Scientist: A phenylalanine stands at the heart of a mostly helical patch on our target, the DUF2007 domain-containing protein from Negativibacillus massiliensis. The binder is an antibody Fv.

Target sequence: MDLVLLCTVPDNFQAEIIVAAMKENNIPVHKRDLGNAGMLNLLRGNSSEGEEIYVPRQDFCKAQEIFQGMGF

Starting design: VH: EVQLVESGGDLVKPGGSLKLSCAASGFTFSNHIMSWVRQTPDKRLEWVATINLDGDSTYYPDTVKGRFTISRDNAKNTLYLQMSSLKSEDTAMYYCTRYGLLGPNGAFAIDYWGQGTSVTVSS VL: NIMMTQSPSSLAVSAGEKVTMNCKSSQSLSGNIFTRNLRAWYQQKPGQSPKLLIYWVSNRASGVPDRFTGSGSGTDFTLTISSVQTEDLAVYYCHQLLSFESSTFGGGTKLEIK

Predicted structure:
Amino acid sequence: MDLVLLCTVPDNFQAEIIVAAMKENNIPVHKRDLGNAGMLNLLRGNSSEGEEIYVPRQDFCKAQEIFQGMGF
Amino acid sequence: EVQLVESGGDLVKPGGSLKLSCAASGFTFSNHIMSWVRQTPDKRLEWVATINLDGDSTYYPDTVKGRFTISRDNAKNTLYLQMSSLKSEDTAMYYCTRYGLLGPNGAFAIDYWGQGTSVTVSS
Amino acid sequence: NIMMTQSPSSLAVSAGEKVTMNCKSSQSLSGNIFTRNLRAWYQQKPGQSPKLLIYWVSNRASGVPDRFTGSGSGTDFTLTISSVQTEDLAVYYCHQLLSFESSTFGGGTKLEIK
């Protein structure tokens, strides 16, 4: 499965709402924490503050329309 | 038809434990962020816990953090609230709630409430 | 620690009268337009669970009569009932959602019909 970056959002609140929107539209979705490399995790003791959202390449145009409609 | 049916409310003593359940039907449970909201005897509404779609992130106000645990079983379409170290202040009607994405902007709001299950913490 | 101050706490009006109730957030509105607009109103009739009345500041939920109007600006938002009906007897709650850890309800406005 070829995943492409849909968007980056500053916090998990916005990320989870976008994930829910994609699932409602039957779009597979993957969330990835920003700035949370293994060494940074060890030093900071928590996960990142930002999130990347990925979707399959074949779904990107539909996902982008949904995301743009959400007012982010 | 969306249905949320809570159960497990009871009379318990201070310091006790109780597990609430919420059976969901009429929608794809795993697609919805879920929450517990309680209504105290003075009729105030208070958010208690929220859980993401797959259950790997949970959120609590300071009033219950460390004492309450929200969980979900997406295979059984069931939401849970494990309560421990119960206090008289926890006396309330506990509502299972579903977040929906509404309108063209995908506005995020509680769009369905269950009937509630009553918890009384009293000696 | 966001506070929602809802006023009045109760009121009694005659059927057909206009009613306005208000909520004020203790937090200044910053952040993106999406999170600023996660403002809702819930109606709880006697013996019932709350139900969604208004979302996104001013959008009526499905089946809500057009006499219910939501509006808001800055930290303030209001619910107006243009011509109160006897079935509108309820407690009304405002709600603000800024994050998963910032979900706050107002204290409620009890509406009675004389």

Colleague: That phenylalanine is F13, initially surrounded by VH F108 and VL T35, L38, L97 and F100. Every structure and outcome here is computed, and none is measured. Numbering runs sequentially along each chain, and residues without a VH or VL label are the target's. Each variant is compared with the baseline, the best design so far.

Scientist: What does VH S30I+L53F+L101A do?

Colleague: It ranks worse. VH I30 only grazes K23, as serine did. In CDR-H2, VH F53 adds E16 to leucine's contacts with V19, A20 and K23, while in CDR-H3, VH A101 keeps A20 and A21 and adds E24. However, VH I33 and N52 stop resting against E16. The ring may crowd its neighbours, but no change is isolated.

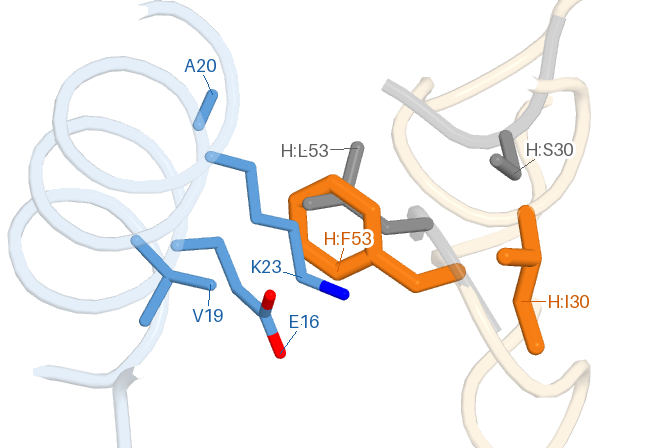
VH L53F and S30I near E16, V19, A20 and K23, with old side chains gray, new ones orange and target residues blue. Only one of the repeated predictions is pictured each time, with dashes for its possible hydrogen bonds; some don't hold up in repeat predictions, and the text doesn't count them.

Scientist: And VL L98W, in CDR-L3?

Colleague: Predicted binding is far weaker. Both residues merely brush F13, so the contacts don't explain it. Perhaps the bulky indole disturbs the loop.

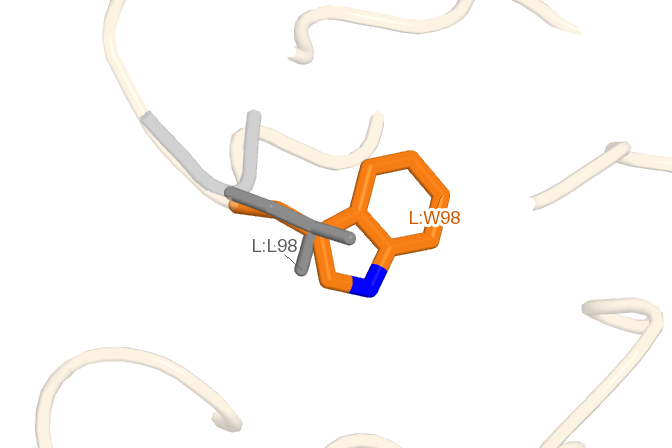
VL L98W, with no target residue close enough to draw.

Scientist: How about VH F108W, in CDR-H3?

Colleague: Predicted affinity falls. Phenylalanine lies against both F13 and I17, whereas tryptophan keeps only I17. The larger ring seems unable to fit between them.

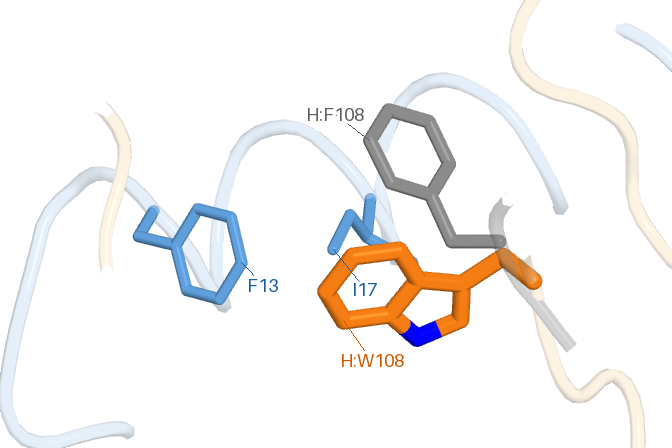
VH F108W with F13 and I17.

Scientist: What happens with VL T35I+S99G+F100P?

Colleague: It ranks far worse, and its placement is too uncertain to read contacts. In the baseline, VL T35 meets F13, VL S99 skims it, and VL F100 covers F13 and E16. Losing that ring could be costly, and glycine and proline could reshape CDR-L3, but the effects can't be separated.

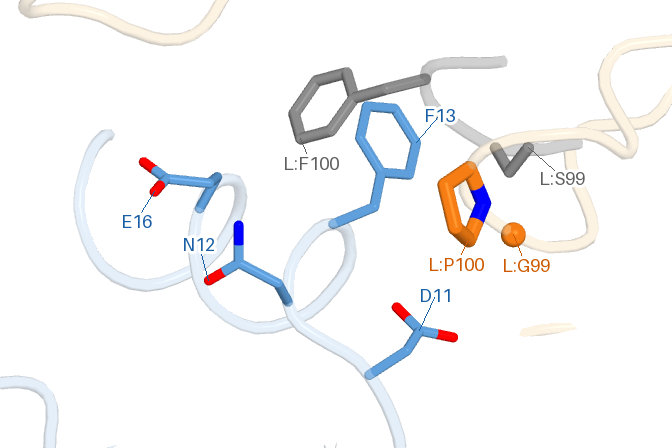
VL F100P and S99G with D11, N12, F13 and E16.

Scientist: What about VH G106L, in CDR-H3?

Colleague: Computed binding goes up, and this becomes the baseline. Glycine has no lasting target contact, while leucine settles against M70, which VL F34 now reaches too. The gain probably comes from burying methionine's greasy side chain.

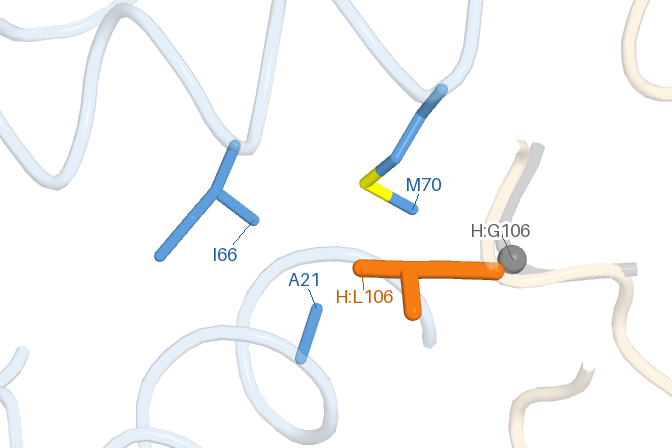
VH G106L with A21, I66 and M70.

Scientist: And VL T35L, in CDR-L1?

Colleague: It ranks better and is carried forward. Threonine and leucine both contact F13 and Q14, so the partners are unchanged. A longer, wholly nonpolar side chain plausibly covers the F13 ring more snugly.

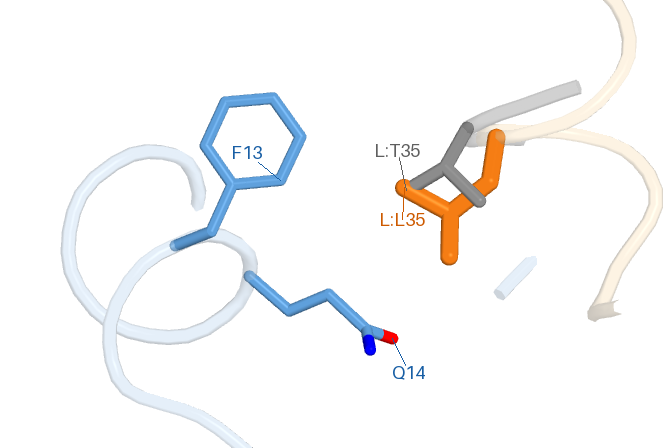
VL T35L with F13 and Q14.

Scientist: How does VH I33L, in CDR-H1, fare?

Colleague: Predicted affinity holds about steady, so the baseline stays. Isoleucine rests against E16, while leucine only brushes E16 and A20. The VH S30 backbone gains a hydrogen bond to K23, which may offset the looser fit.

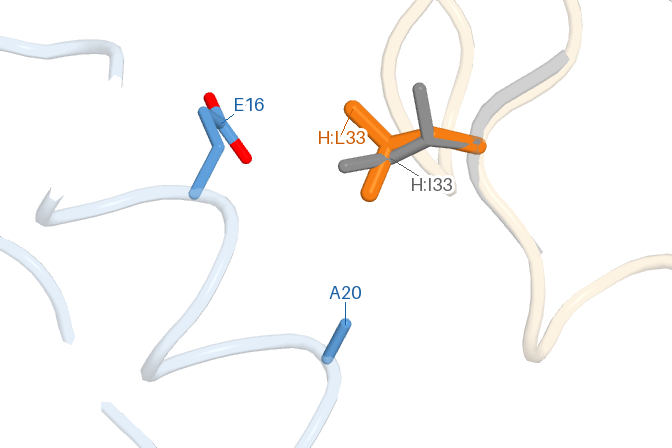
VH I33L with E16 and A20.

Scientist: And VH N52T, in CDR-H2?

Colleague: It ranks about the same and isn't kept. Threonine stays against E16 but loses asparagine's hydrogen bond to it. Meanwhile VH S57 bonds to N12, and VH D56 is no longer close to the like-charged E16. These shifts may cancel.

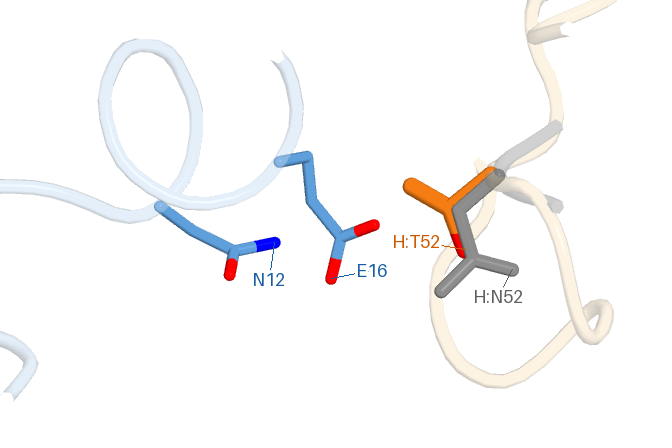
VH N52T with N12 and E16.

Scientist: What does VH D54Q do in that loop?

Colleague: Computed binding is essentially level. Aspartate has no consistent partner, and neutral glutamine just grazes K23, apparently too lightly to matter.

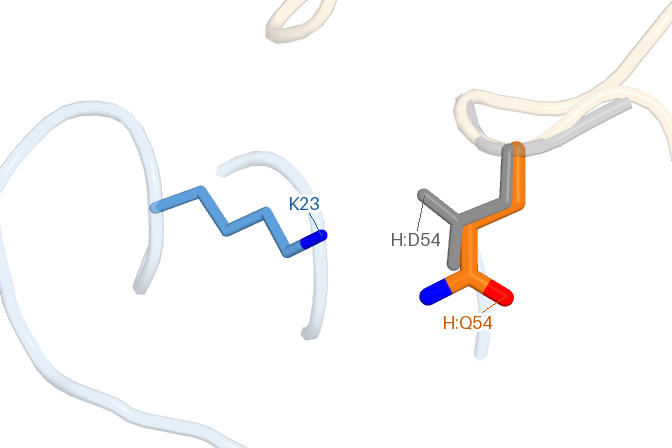
VH D54Q with K23.

Scientist: What about VL S99R, in CDR-L3?

Colleague: Predicted binding is much the same. Serine lies against F13 in this baseline, and arginine trades that for a salt bridge with D11. Exposed charge pairs often gain little, because both partners must shed water.

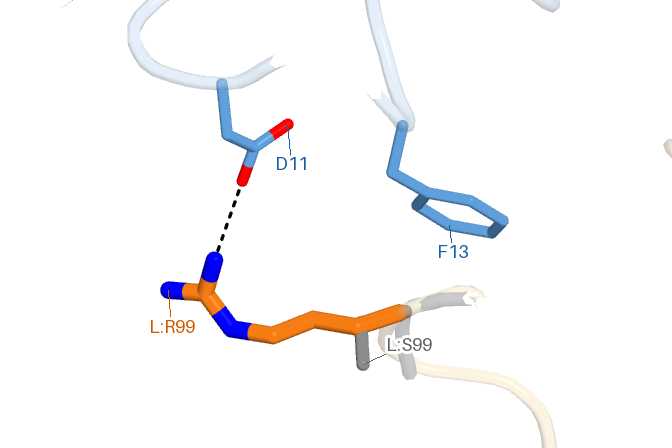
VL S99R with D11 and F13.

Scientist: And VH N31I with VL F34Y+S99L?

Colleague: The ranking hardly moves, so none is kept. In CDR-H1, VH I31 leans on E24, which asparagine only skimmed. In CDR-L1, VL Y34 retains phenylalanine's contacts with I17, M70 and F72. VL L99 touches F13 more faintly than serine, and VH L53 loses V19. Small gains and losses could be masking each other.

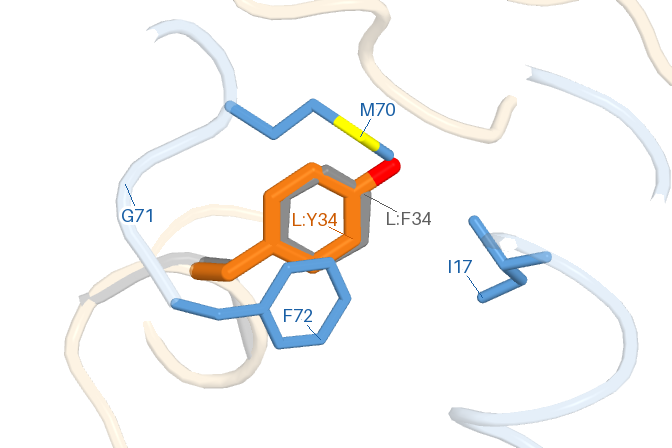
VL F34Y with I17, M70, G71 and F72.

Scientist: How about VH L106N with VL N32T+F34W?

Colleague: Predicted affinity falls. VH N106 still meets M70, but a polar amide is probably a poorer partner for it than leucine. In CDR-L1, VL T32 keeps F72 and loses the hydrogen bond to Q14, while VL W34 keeps I17, M70 and F72. Any of these changes could contribute.

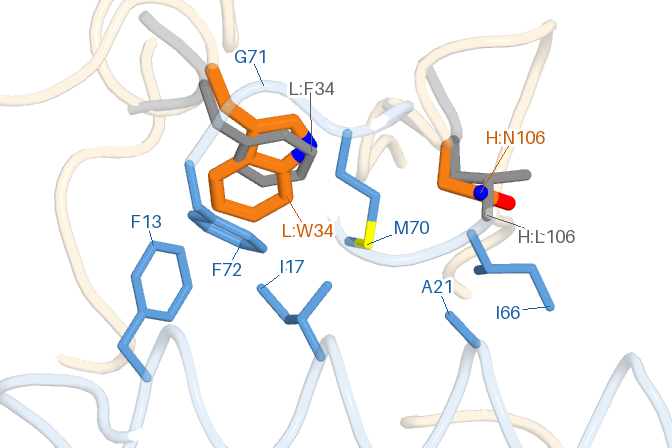
VL F34W and VH L106N with F13, I17, A21, I66, M70, G71 and F72.

Scientist: What comes of VH N52T+D54E with VL F34Y?

Colleague: Predicted binding is stronger, and all three enter the baseline. VH E54 forms a salt bridge with K23, where the shorter aspartate had no partner. VH T52 gives up the hydrogen bond to E16, but the VH L53 backbone makes one, as that leucine gains contact with E16 and loses K23. VL Y34 keeps its nonpolar partners and adds a hydrogen bond to G71, backbone to backbone, so the new hydroxyl isn't the donor. VH N52T alone and the earlier variant containing VL F34Y were both level, which makes the salt bridge an appealing explanation, though the combination may be what counts.

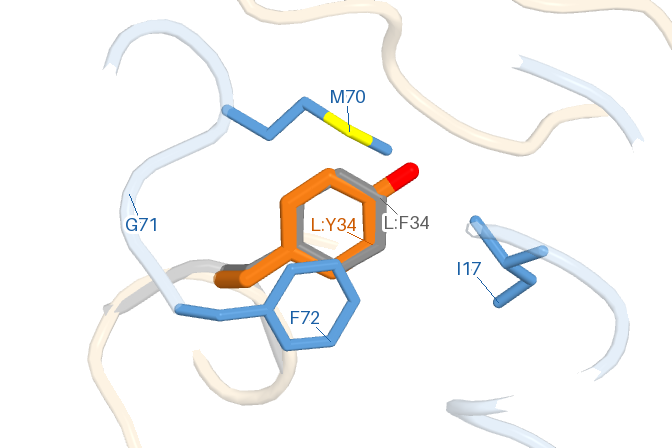
VL F34Y with I17, M70, G71 and F72.

Scientist: And VH E54R+L101D with VL L97R?

Colleague: Computed binding goes down sharply, and no reliable pose emerges. Judging from the baseline, VH R54 would put a positive charge by K23, VH D101 a carboxylate against the nonpolar A20 and A21, and VL R97 a charge near F13. Each is a plausible liability.

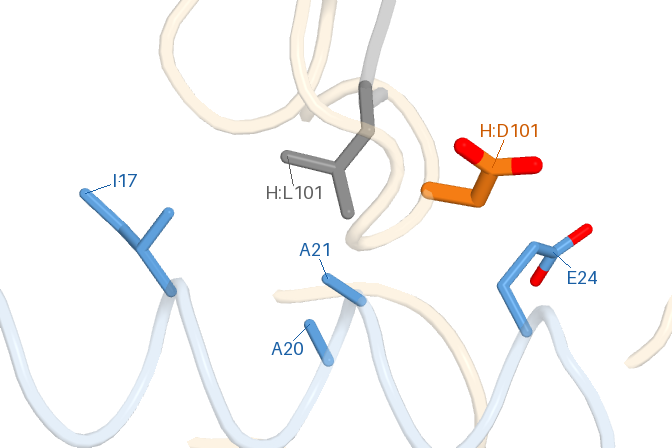
VH L101D, laid onto the baseline's pose, with I17, A20, A21 and E24.

Scientist: What does VH Y59R do, in CDR-H2?

Colleague: It ranks worse. Tyrosine's hydrogen bond to N12 disappears, arginine lies against F13, and the pose shifts. VH D56 gains a salt bridge with K31, but VH F108 and VL L35 lose F13, and VL N32 loses its bond to Q14. The tyrosine seems to help hold the whole arrangement in register.

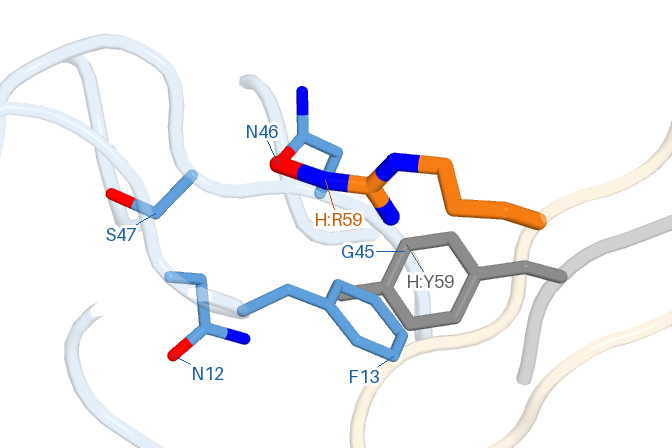
VH Y59R with N12, F13, G45, N46 and S47.

Scientist: How about VH N31W?

Colleague: Predicted affinity is about unchanged, and the baseline stands. Tryptophan adds E24 to asparagine's contact with K23, and VH L53 regains K23. Extra bulk against these charged residues seems to earn little, as isoleucine here also suggested.

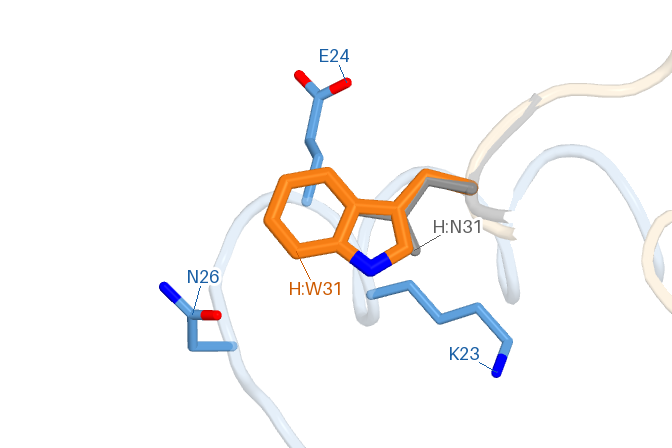
VH N31W with K23, E24 and N26.

Scientist: And VH L101F+F108H with VL L38K?

Colleague: Predicted binding is weaker. VH F101 adds I17 and E24 to leucine's A20 and A21, but VH H108 loses F13, and VH L53 stops resting on E16. In CDR-L1, VL K38 still meets F13, though it brings a charge to a greasy spot. The loss of F13 echoes VH F108W, but can't take the blame alone.

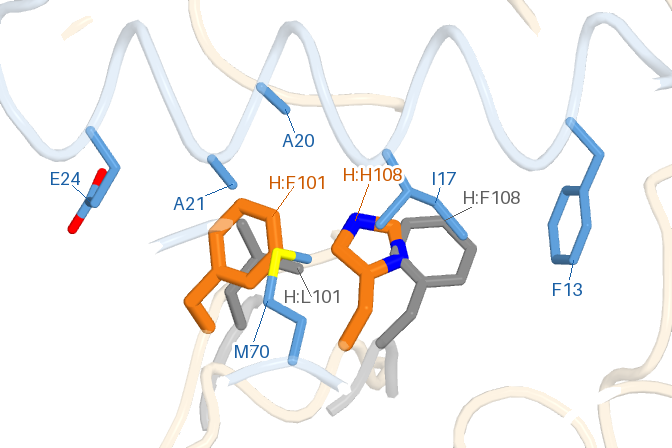
VH L101F and F108H with F13, I17, A20, A21, E24 and M70.

Scientist: What about VL N32M?

Colleague: It ranks about level and isn't adopted. Methionine keeps the contact with F72 and drops the hydrogen bond to Q14, so that bond appears dispensable, or its loss is offset by nonpolar contact.

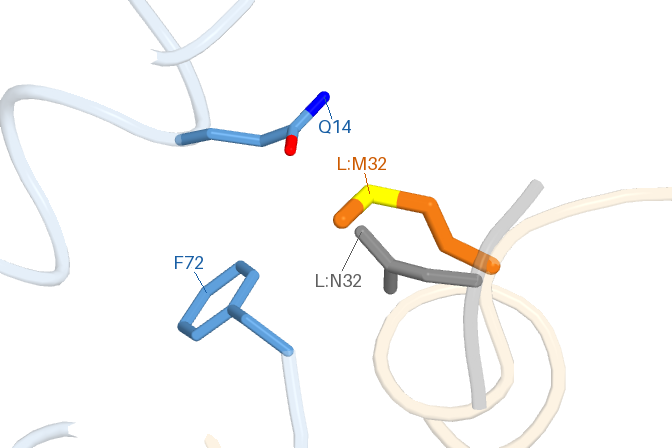
VL N32M with Q14 and F72.

Scientist: Which design comes out best overall?

Colleague: The one carrying VH N52T+D54E+G106L and VL F34Y+T35L. It ranks far better than the start, and its interface is predicted with confidence.

Final design: VH: EVQLVESGGDLVKPGGSLKLSCAASGFTFSNHIMSWVRQTPDKRLEWVATITLEGDSTYYPDTVKGRFTISRDNAKNTLYLQMSSLKSEDTAMYYCTRYGLLGPNLAFAIDYWGQGTSVTVSS VL: NIMMTQSPSSLAVSAGEKVTMNCKSSQSLSGNIYLRNLRAWYQQKPGQSPKLLIYWVSNRASGVPDRFTGSGSGTDFTLTISSVQTEDLAVYYCHQLLSFESSTFGGGTKLEIK

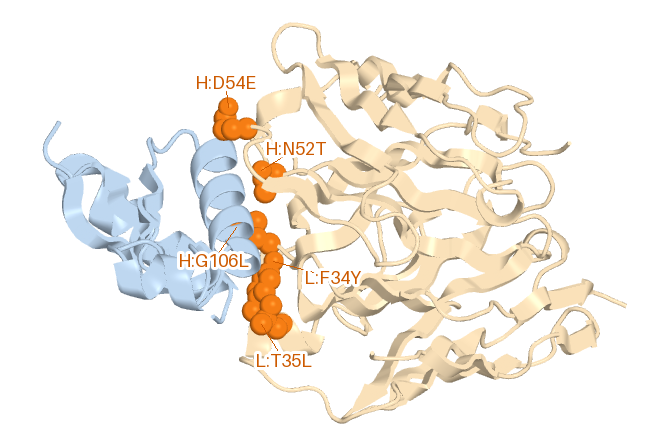
The whole final complex, with the target pale blue, the binder pale orange and side chains that differ from the start as orange spheres.

Scientist: So what does this target want from a binder?

Colleague: The predictions favor well-fitted nonpolar side chains around F13 and I17: phenylalanine at VH 108 and VL 100, and leucine at VL 35 and 38. They favor leucine at VH 106 against M70, and an aromatic ring at VL 34 across I17, M70 and F72. Leucines at VH 53 and 101 cover V19, A20 and A21, though neither is varied alone. Among polar contacts, VH Y59 bonding to N12 has the clearest support, while glutamate at VH 54 facing K23 helps as part of a combination. VH 31 and VL 32 and 99 look tolerant.

The predictions argue against tryptophan at VH 108 or VL 98 and arginine at VH 59. Less certainly, since those changes come in groups, they also disfavor charges on the nonpolar patch and glycine with proline in CDR-L3.